Nanobody substitutions against a halobacterial PRC-barrel protein

The surface this nanobody covers is rich in acidic side chains, set around a small hydrophobic patch of alanine, valine and isoleucine. It belongs to a PRC-barrel domain containing protein from Halobacteria and spans several strands, their neighboring loops and a short helix. All structures and binding outcomes here are computed, and none is measured.

Target sequence: MPELTEDDVANAVVDGEGNRIGIVADVEDGTAYVDPADDLAGPLKTKLDWGADTKDTYPLRNDAIADVTDDEVRLRDEYVGH

Starting nanobody: QWQLVESGGGLVQAGGSLRLSCTASGFTFSRFPMGWYRQTAGNEREWVAFIKPGGRENYADSVKGRFTISRDNAKNTVYLQMNSLKPEDTAVYYCAAIDTGSRGGYMSGFYWGQGTPVTVSS

In silico complex, binder last:
């Protein structure tokens, strides 16, 4: 079972429809911190609990992740921008 | 201490190509992810492409298939080959390095160059 590590920094974050919605900017204690795309849809931000705060990156809950590959962190199917 | 210097920006016709370079110093270049961001007027910087220490590449959807990132560890240099350029690609392009060993909070491990402007005319 893959754990998120610093080797996953610079992986793309891919939503349930295959859109690249951000990039992993840091990993701390097994948690990815994501730099989101500028055009990230509001419903997807809500589902990820990424509020309107002024942070540059957002923690990605591990329960939102369906799969981690060499270059992608893929979200579960319900994480979509509509 | 960590320094990144971009070059290669300029004016190019739509459909044309341009190659950006970023030369790094002050750190062990081969250990860290390197990448490119861009910024258009009135907007925040957006990521464009990254290349991991192992050579895996990631691209924003808007540039995938047109841009290629690469690195030359012997020259401490990361490149962005930009093909099939569109007016929408007009921006200041910034080289980025991520110190993955940094522990200072969000985005604190990012190091940036001064930027190299790219203008794509129609």
């Amino acid at each position: 079972m893959p754990e998120l590590t610093e080797d996953d920094v610079a992986n793309a974050v891919v939503d349930g429809e295959g859109n690249r919605i951000g990039i992993v900017a840091d990993v701390e204690d097994g948690t990815a911190y994501v730099d989101p795309a500028d055009d990230l849809a509001g419903p997807l931000k809500t589902k990820l609990d990424w509020g309107a705060d002024t942070k540059d990156t957002y923690p990605l809950r591990n329960d939102a992740i369906a799969d981690v590959t060499d270059d992608e962190v893929r979200l579960r199917d319900e994480y979509v921008g509509h | 201490q960590w320094q990144l210097v971009e070059s290669g920006g300029g004016l190019v016709q739509a459909g044309g190509s341009l190659r950006l370079s970023c030369t790094a110093s002050g750190f062990t270049f081969s250990r860290f992810p390197m990448g490119w961001y861009r910024q258009t007027a009135g907007n925040e910087r957006e990521w464009v492409a990254f290349i991991k220490p192992g050579g895996r590449e990631n691209y924003a959807d808007s540039v995938k298939g047109r841009f290629t990132i690469s690195r030359d560890n012997a020259k401490n240099t990361v490149y962005l080959q930009m093909n099939s350029l569109k007016p929408e690609d007009t921006a200041v392009y910034y080289c980025a390095a991520i110190d993955t060993g940094s522990r200072g909070g969000y985005m604190s491990g990012f190091y940036w160059g001064q930027g190299t402007p790219v203008t794509v005319s129609s």

Numbering is sequential along each chain and follows no antibody scheme. Each mutant is built on the baseline, the best design so far, and compared with it. Substitutions are always in the nanobody.

The predicted change in binding for N58→T with F110→Y is a decrease. In the baseline, N58 in CDR2 hydrogen-bonds to the backbone of target A10 and D71, while F110 in CDR3 rests against target A25. Threonine lacks the amide, and tyrosine adds a hydroxyl to a nonpolar contact. Either could be responsible, and the mutant cannot be placed reliably on the target.

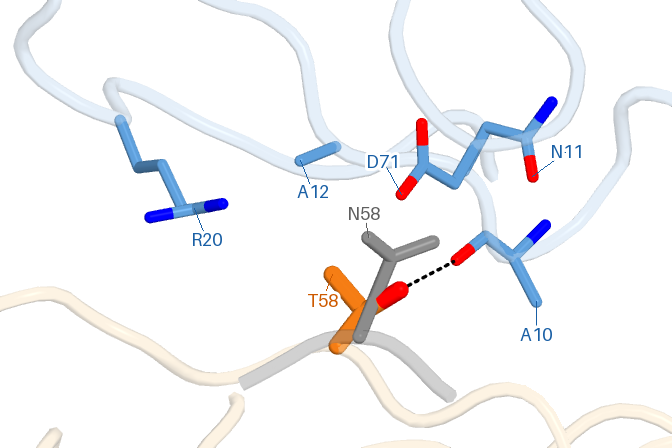
N58→T near target A10, N11, A12 and D71, with the old side chain gray, the new one orange and target residues blue. Only one of the repeated predictions is pictured each time, with dashes for its possible hydrogen bonds; the text counts only contacts that most of the models share.

The P33→L mutant is predicted to underperform the baseline. P33 in CDR1 only grazes target V9 and A10, and with leucine there is no dependable model of the complex. A light contact need not mean spare room, and this spot may suit only a compact residue.

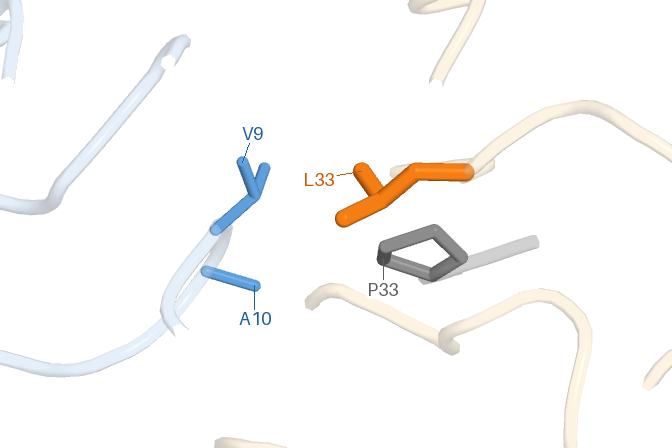
P33→L beside target V9 and A10.

Here N58→Y is examined with Y106→I, and predicted binding is diminished. Tyrosine puts a bulky ring where N58 bonds to the target backbone, while isoleucine removes the CDR3 ring lying against target K55. The mutant's placement is uncertain, and the two effects cannot be separated.

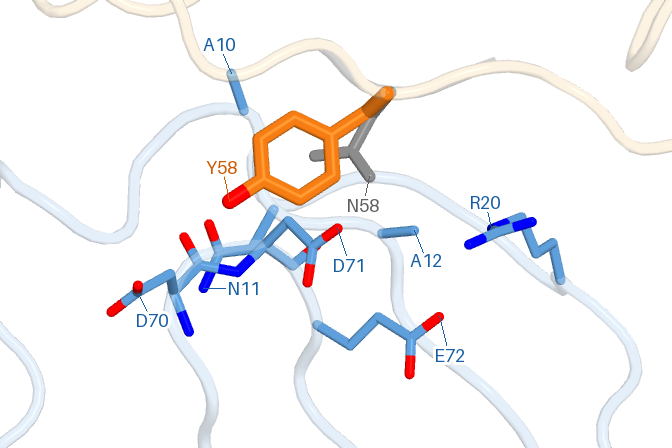
N58→Y overlaid on the baseline pose, near target A10, A12, R20 and D71.

The likely effect of F50→V is that binding gets weaker. F50 in CDR2 covers target A10 and I23 in the hydrophobic patch. No trustworthy pose emerges with valine, which is also nonpolar but probably too short to span both residues.

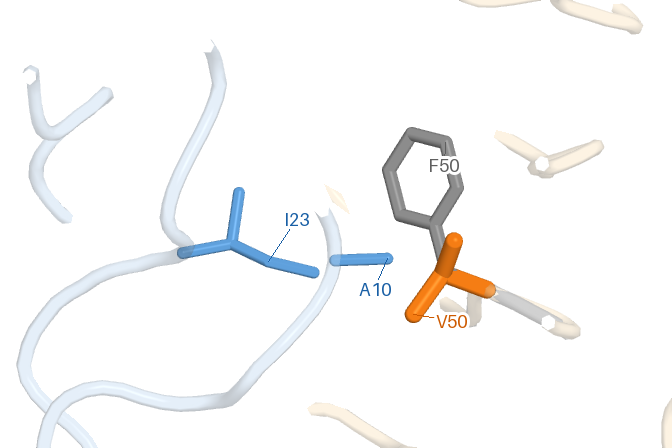
F50→V overlaid on the baseline pose, with target A10 and I23.

For R56→K, the computed change in binding is essentially none. R56 in CDR2 forms salt bridges with target D70 and D71. Lysine stays against D71 without those bridges, which suggests that a positive charge near this acidic loop may be enough. The baseline keeps arginine.

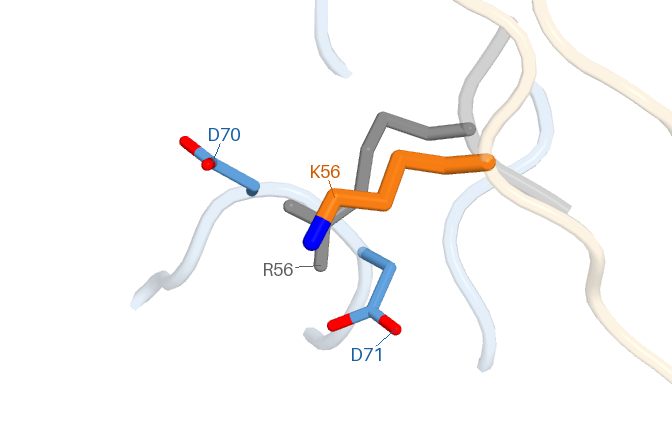
R56→K beside target D70 and D71.

The mutant with G101→S and S102→R outperforms the baseline in predicted binding. In CDR3, position 101 gives up a faint contact with target E6, and position 102 shifts from brushing target E28 to brushing D26. Elsewhere, nanobody P33 settles against target A10, and the backbone of nanobody G105 bonds to target D26. A less flexible loop or added positive charge could explain the gain. Both substitutions are carried forward.

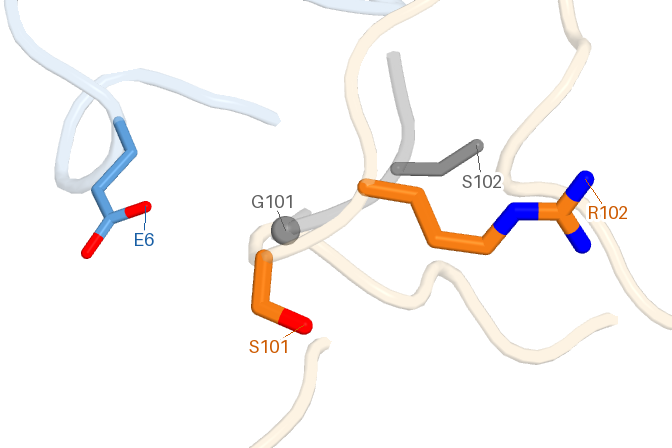
G101→S and S102→R, with target E6.

Next come R31→S and G54→D, which leave modelled binding about the same. Neither position, in CDR1 and CDR2 respectively, holds a lasting target contact before or after. Nanobody R103 gains a hydrogen bond to the backbone of target V27 while G105 loses its bond to target D26, perhaps an even trade. Neither substitution is kept.

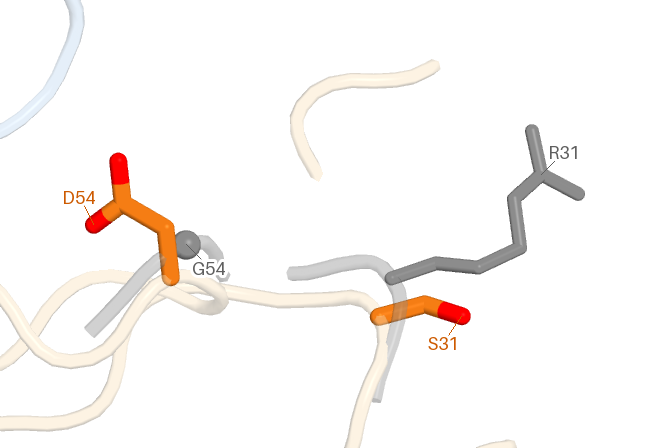
R31→S and G54→D, with no target residue close enough to draw.

The expected effect of S101→N with G104→K is that binding gets neither stronger nor weaker. Position 101 still has no steady partner. K104 forms a salt bridge with target D26, but the backbone bonds from G104 to target E28 and from G105 to target D26 disappear. The new charge pair may merely offset these losses, and the baseline stands.

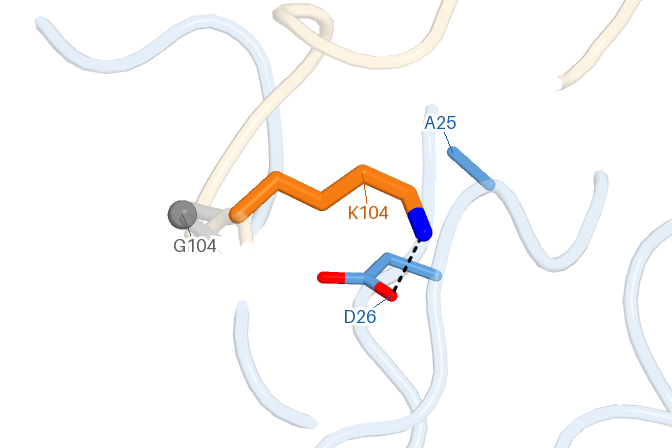
G104→K beside target A25 and D26.

The predicted change for N58→H with I98→W is a large decrease in binding. In the baseline, N58 bonds to the target backbone and I98 in CDR3 leans on target V9. Both replacements are larger, so crowding is plausible, though there is no reliable pose to show it.

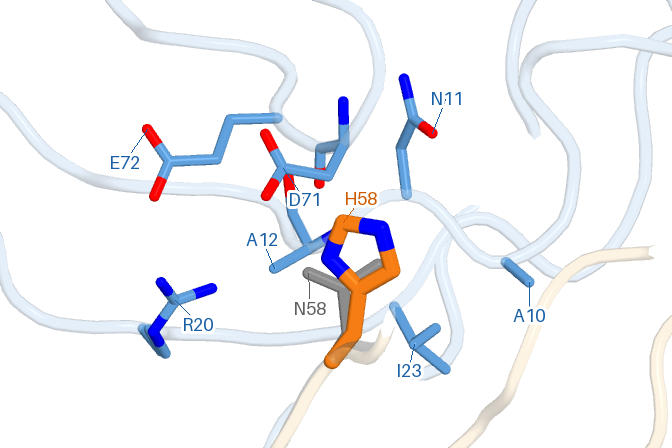
N58→H overlaid on the baseline pose, near target A10, A12, I23 and D71.

The G109→N mutant is predicted to outperform the baseline. Glycine at this CDR3 position makes no steady contact, whereas asparagine lightly meets target A25 and D26. The backbone bond of nanobody G104 also moves from target E28 to D26. A small polar side chain may help seat the loop along this strand. N109 joins the baseline.

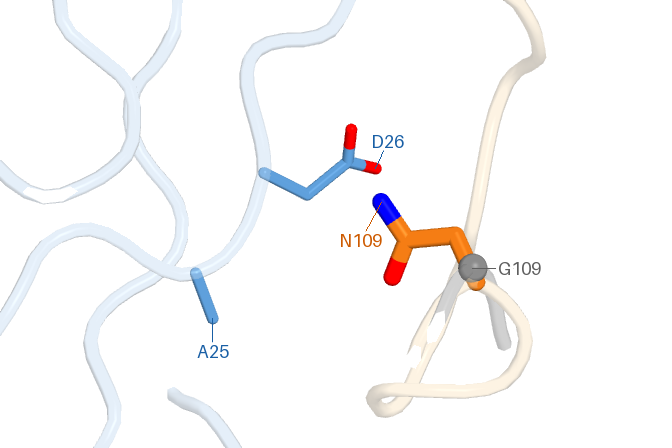
G109→N beside target A25 and D26.

Here K52→L is paired with N58→R, and computed binding is greatly diminished. K52 in CDR2 donates hydrogen bonds to target N11 and to the backbone of target D7 and D70, which a leucine side chain cannot do. Arginine may also be too long for the space by target A12. The mutant finds no convincing position on the target.

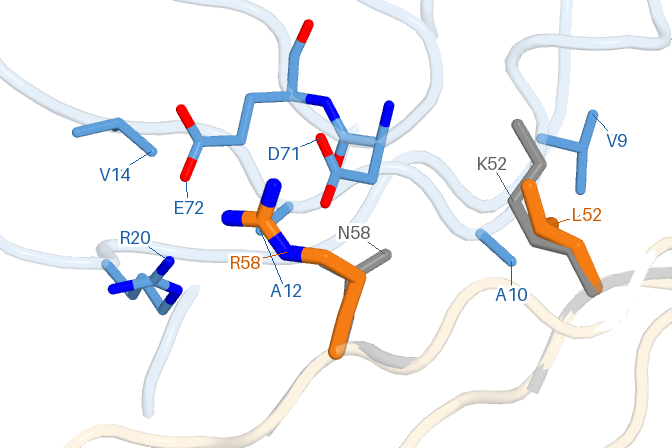
K52→L and N58→R overlaid on the baseline pose, near target V9, A10, A12 and D71.

The likely effect of P33→M is that binding gets much weaker. P33 now sits against target A10, and methionine, like leucine earlier, leaves the complex poorly defined. Both results suggest that a longer side chain does not fit, or that CDR1 needs the rigidity of proline.

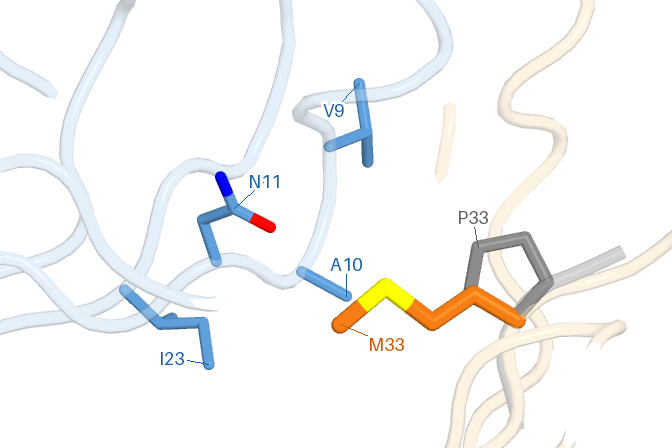
P33→M overlaid on the baseline pose, with target V9, A10, N11 and I23.

For R102→I with N109→I, the computed change in binding is a large decrease. The light contacts with target A25 and D26 vanish. Nanobody G104 loses its bond to target D26, and M107 leaves target D35 and T57. A new salt bridge from R103 to target E6 does not compensate. Branched hydrophobic residues seem ill suited to holding CDR3 on this acidic surface, though the blame cannot be divided.

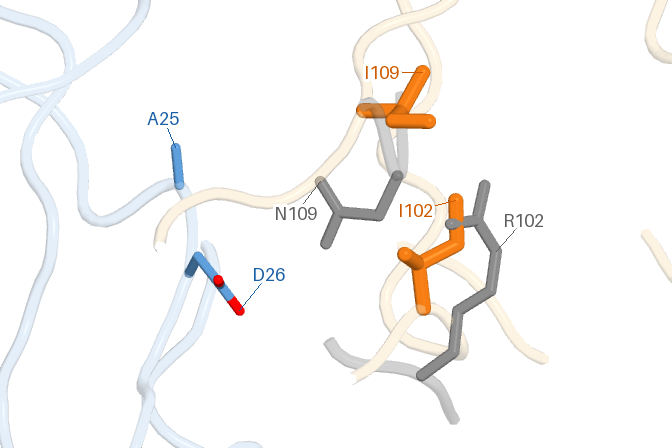
R102→I and N109→I, with target A25 and D26.

The mutant carrying K52→L alone is predicted to underperform the baseline by a wide margin. Leucine lacks the amino group that links target D7, N11 and D70, and no credible pose remains. This substitution is therefore damaging even with position 58 untouched.

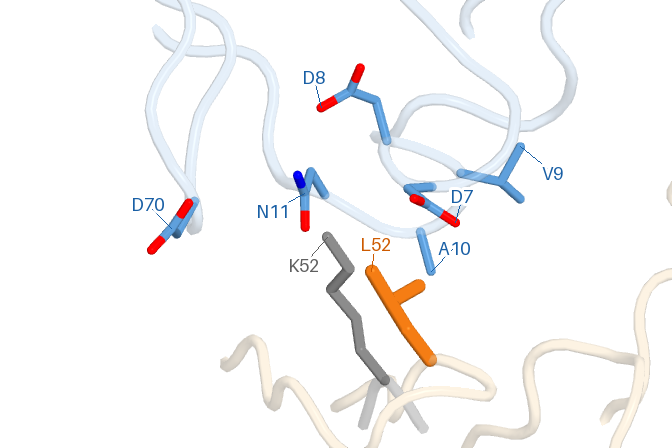
K52→L among target D7, V9, A10, N11 and D70.

Here N58→V is examined with Y59→L, and predicted binding is enhanced. Valine gives up the hydrogen bonds to the target backbone but fits against target A12 and D71. Where Y59 only skims target R20, L59 bonds to it through its own backbone. Nanobody G104 also regains its bond to target E28, and framework E46 stops pressing on the like-charged target D38. The N58 hydrogen bonds are thus dispensable in this pairing, although neither substitution can claim the gain alone. Both enter the baseline.

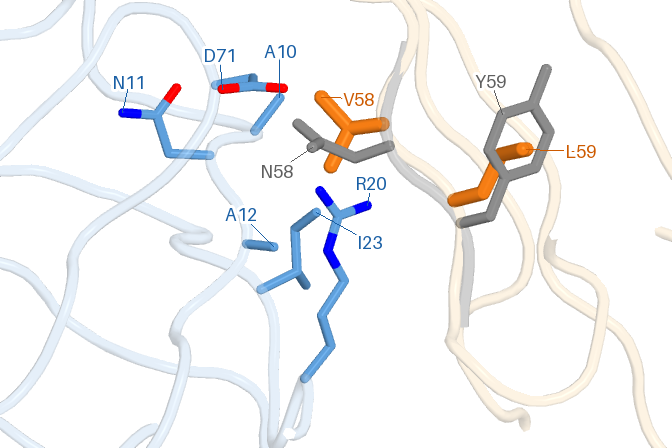
N58→V and Y59→L near target A10, A12, R20 and D71.

The expected effect of K52→R with F110→A is that binding gets much weaker. Arginine keeps the charge, but its broad, flat tip may not fit where lysine meets target D7, N11 and D70. Alanine removes the ring covering target A25. With no dependable pose, either explanation remains open.

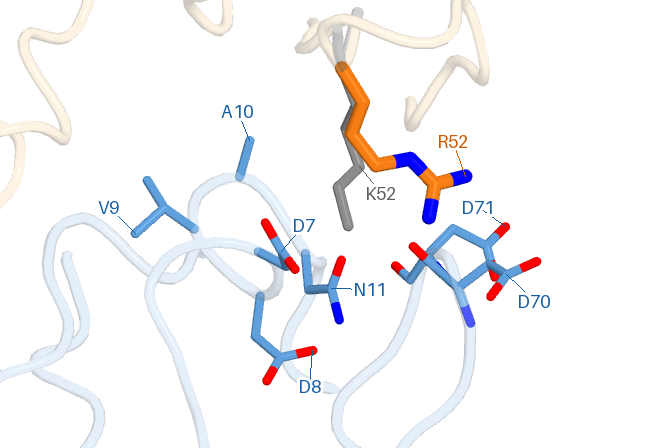
K52→R overlaid on the baseline pose, near target D7, N11, D70 and D71.

The predicted change in binding for T100→P with Y106→R is negligible. Arginine keeps the tyrosine's contact with target D56 and adds a salt bridge to it. Proline loses the threonine's contact with target V9 and only just reaches target E6. Gain and loss may cancel, and the pair is not kept.

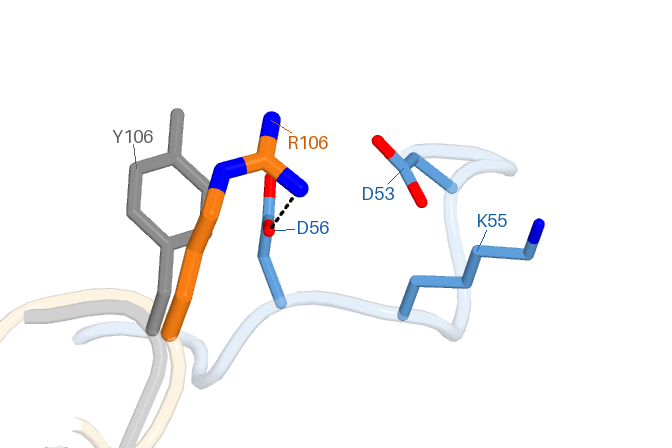
Y106→R beside target D53, K55 and D56.

The mutant with R56→K and E57→D underperforms the baseline in modelled binding. K56 retains the salt bridge to target D70, and position 57 still grazes target D71. Farther away, nanobody Y106 leaves target D56, and N109 loses a hydrogen bond to the backbone of target A25. Lysine alone is tolerated on an earlier baseline, which points to D57 or the combination, but the local contacts do not explain the decline.

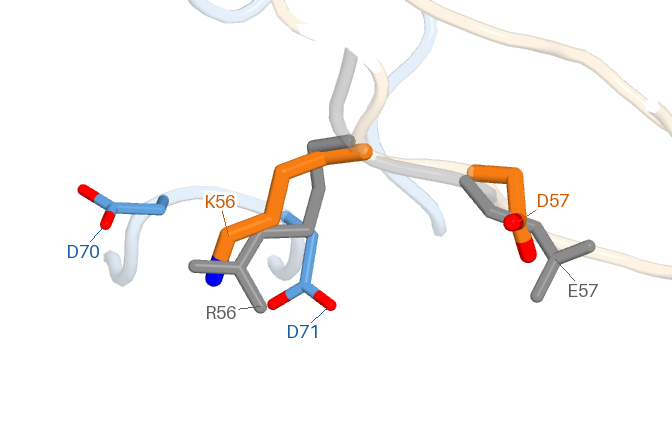
R56→K and E57→D beside target D70 and D71.

Here K52→R is combined with N109→L, and predicted binding is sharply diminished. Leucine has no amide to bond with the backbone of target A25, and arginine may again disturb the hydrogen bonds of K52. The complex cannot be modelled with confidence. Both R52 mutants fare badly, but each carries a second substitution, so arginine's share is uncertain.

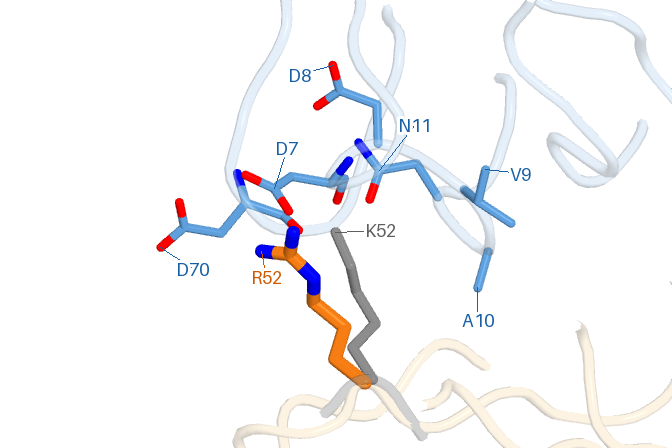
K52→R overlaid on the baseline pose, near target D7, N11 and D70.

The best design overall carries N58→V, Y59→L, G101→S, S102→R and G109→N. Its predicted binding is far better than that of the start, and its interface is modelled with confidence.

Final nanobody: QWQLVESGGGLVQAGGSLRLSCTASGFTFSRFPMGWYRQTAGNEREWVAFIKPGGREVLADSVKGRFTISRDNAKNTVYLQMNSLKPEDTAVYYCAAIDTSRRGGYMSNFYWGQGTPVTVSS

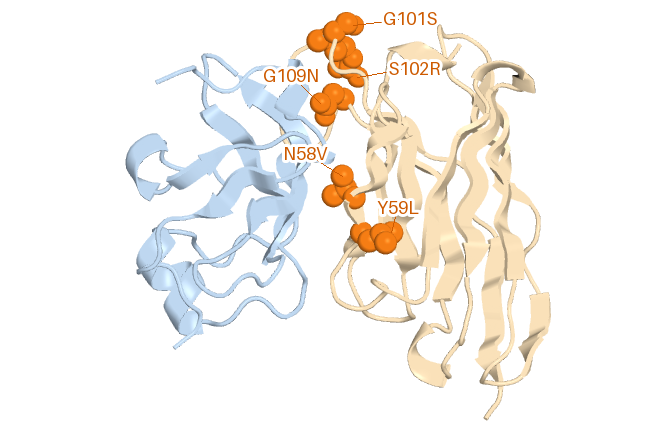
The whole final complex, with the target pale blue, the nanobody pale orange and side chains that differ from the start as orange spheres.

Against this target, the predictions favor a binder that covers the hydrophobic patch and meets its acidic surroundings with hydrogen bond donors and positive charge. Single substitutions give the clearest evidence: lysine at 52 for target D7, N11 and D70, a large nonpolar ring at 50 over target A10 and I23, compact proline at 33, and asparagine at 109 beside the backbone of target A25. Nanobody W47, I98 and F110 complete the nonpolar cover, although none is tested alone.

The predictions also favor two pairs: valine and leucine at 58 and 59, near target A12 and R20, and serine and arginine at 101 and 102, in a CDR3 whose backbone bonds to target D26 and E28. Position 56 appears to accept either arginine or lysine. They disfavor longer side chains at 33, valine at 50 and leucine at 52. With less certainty, they also argue against arginine at 52, bulky residues at 58 and hydrophobic ones at 109. Even on so acidic a surface, a new salt bridge brings no predicted gain in the mutants that give up other contacts along the way.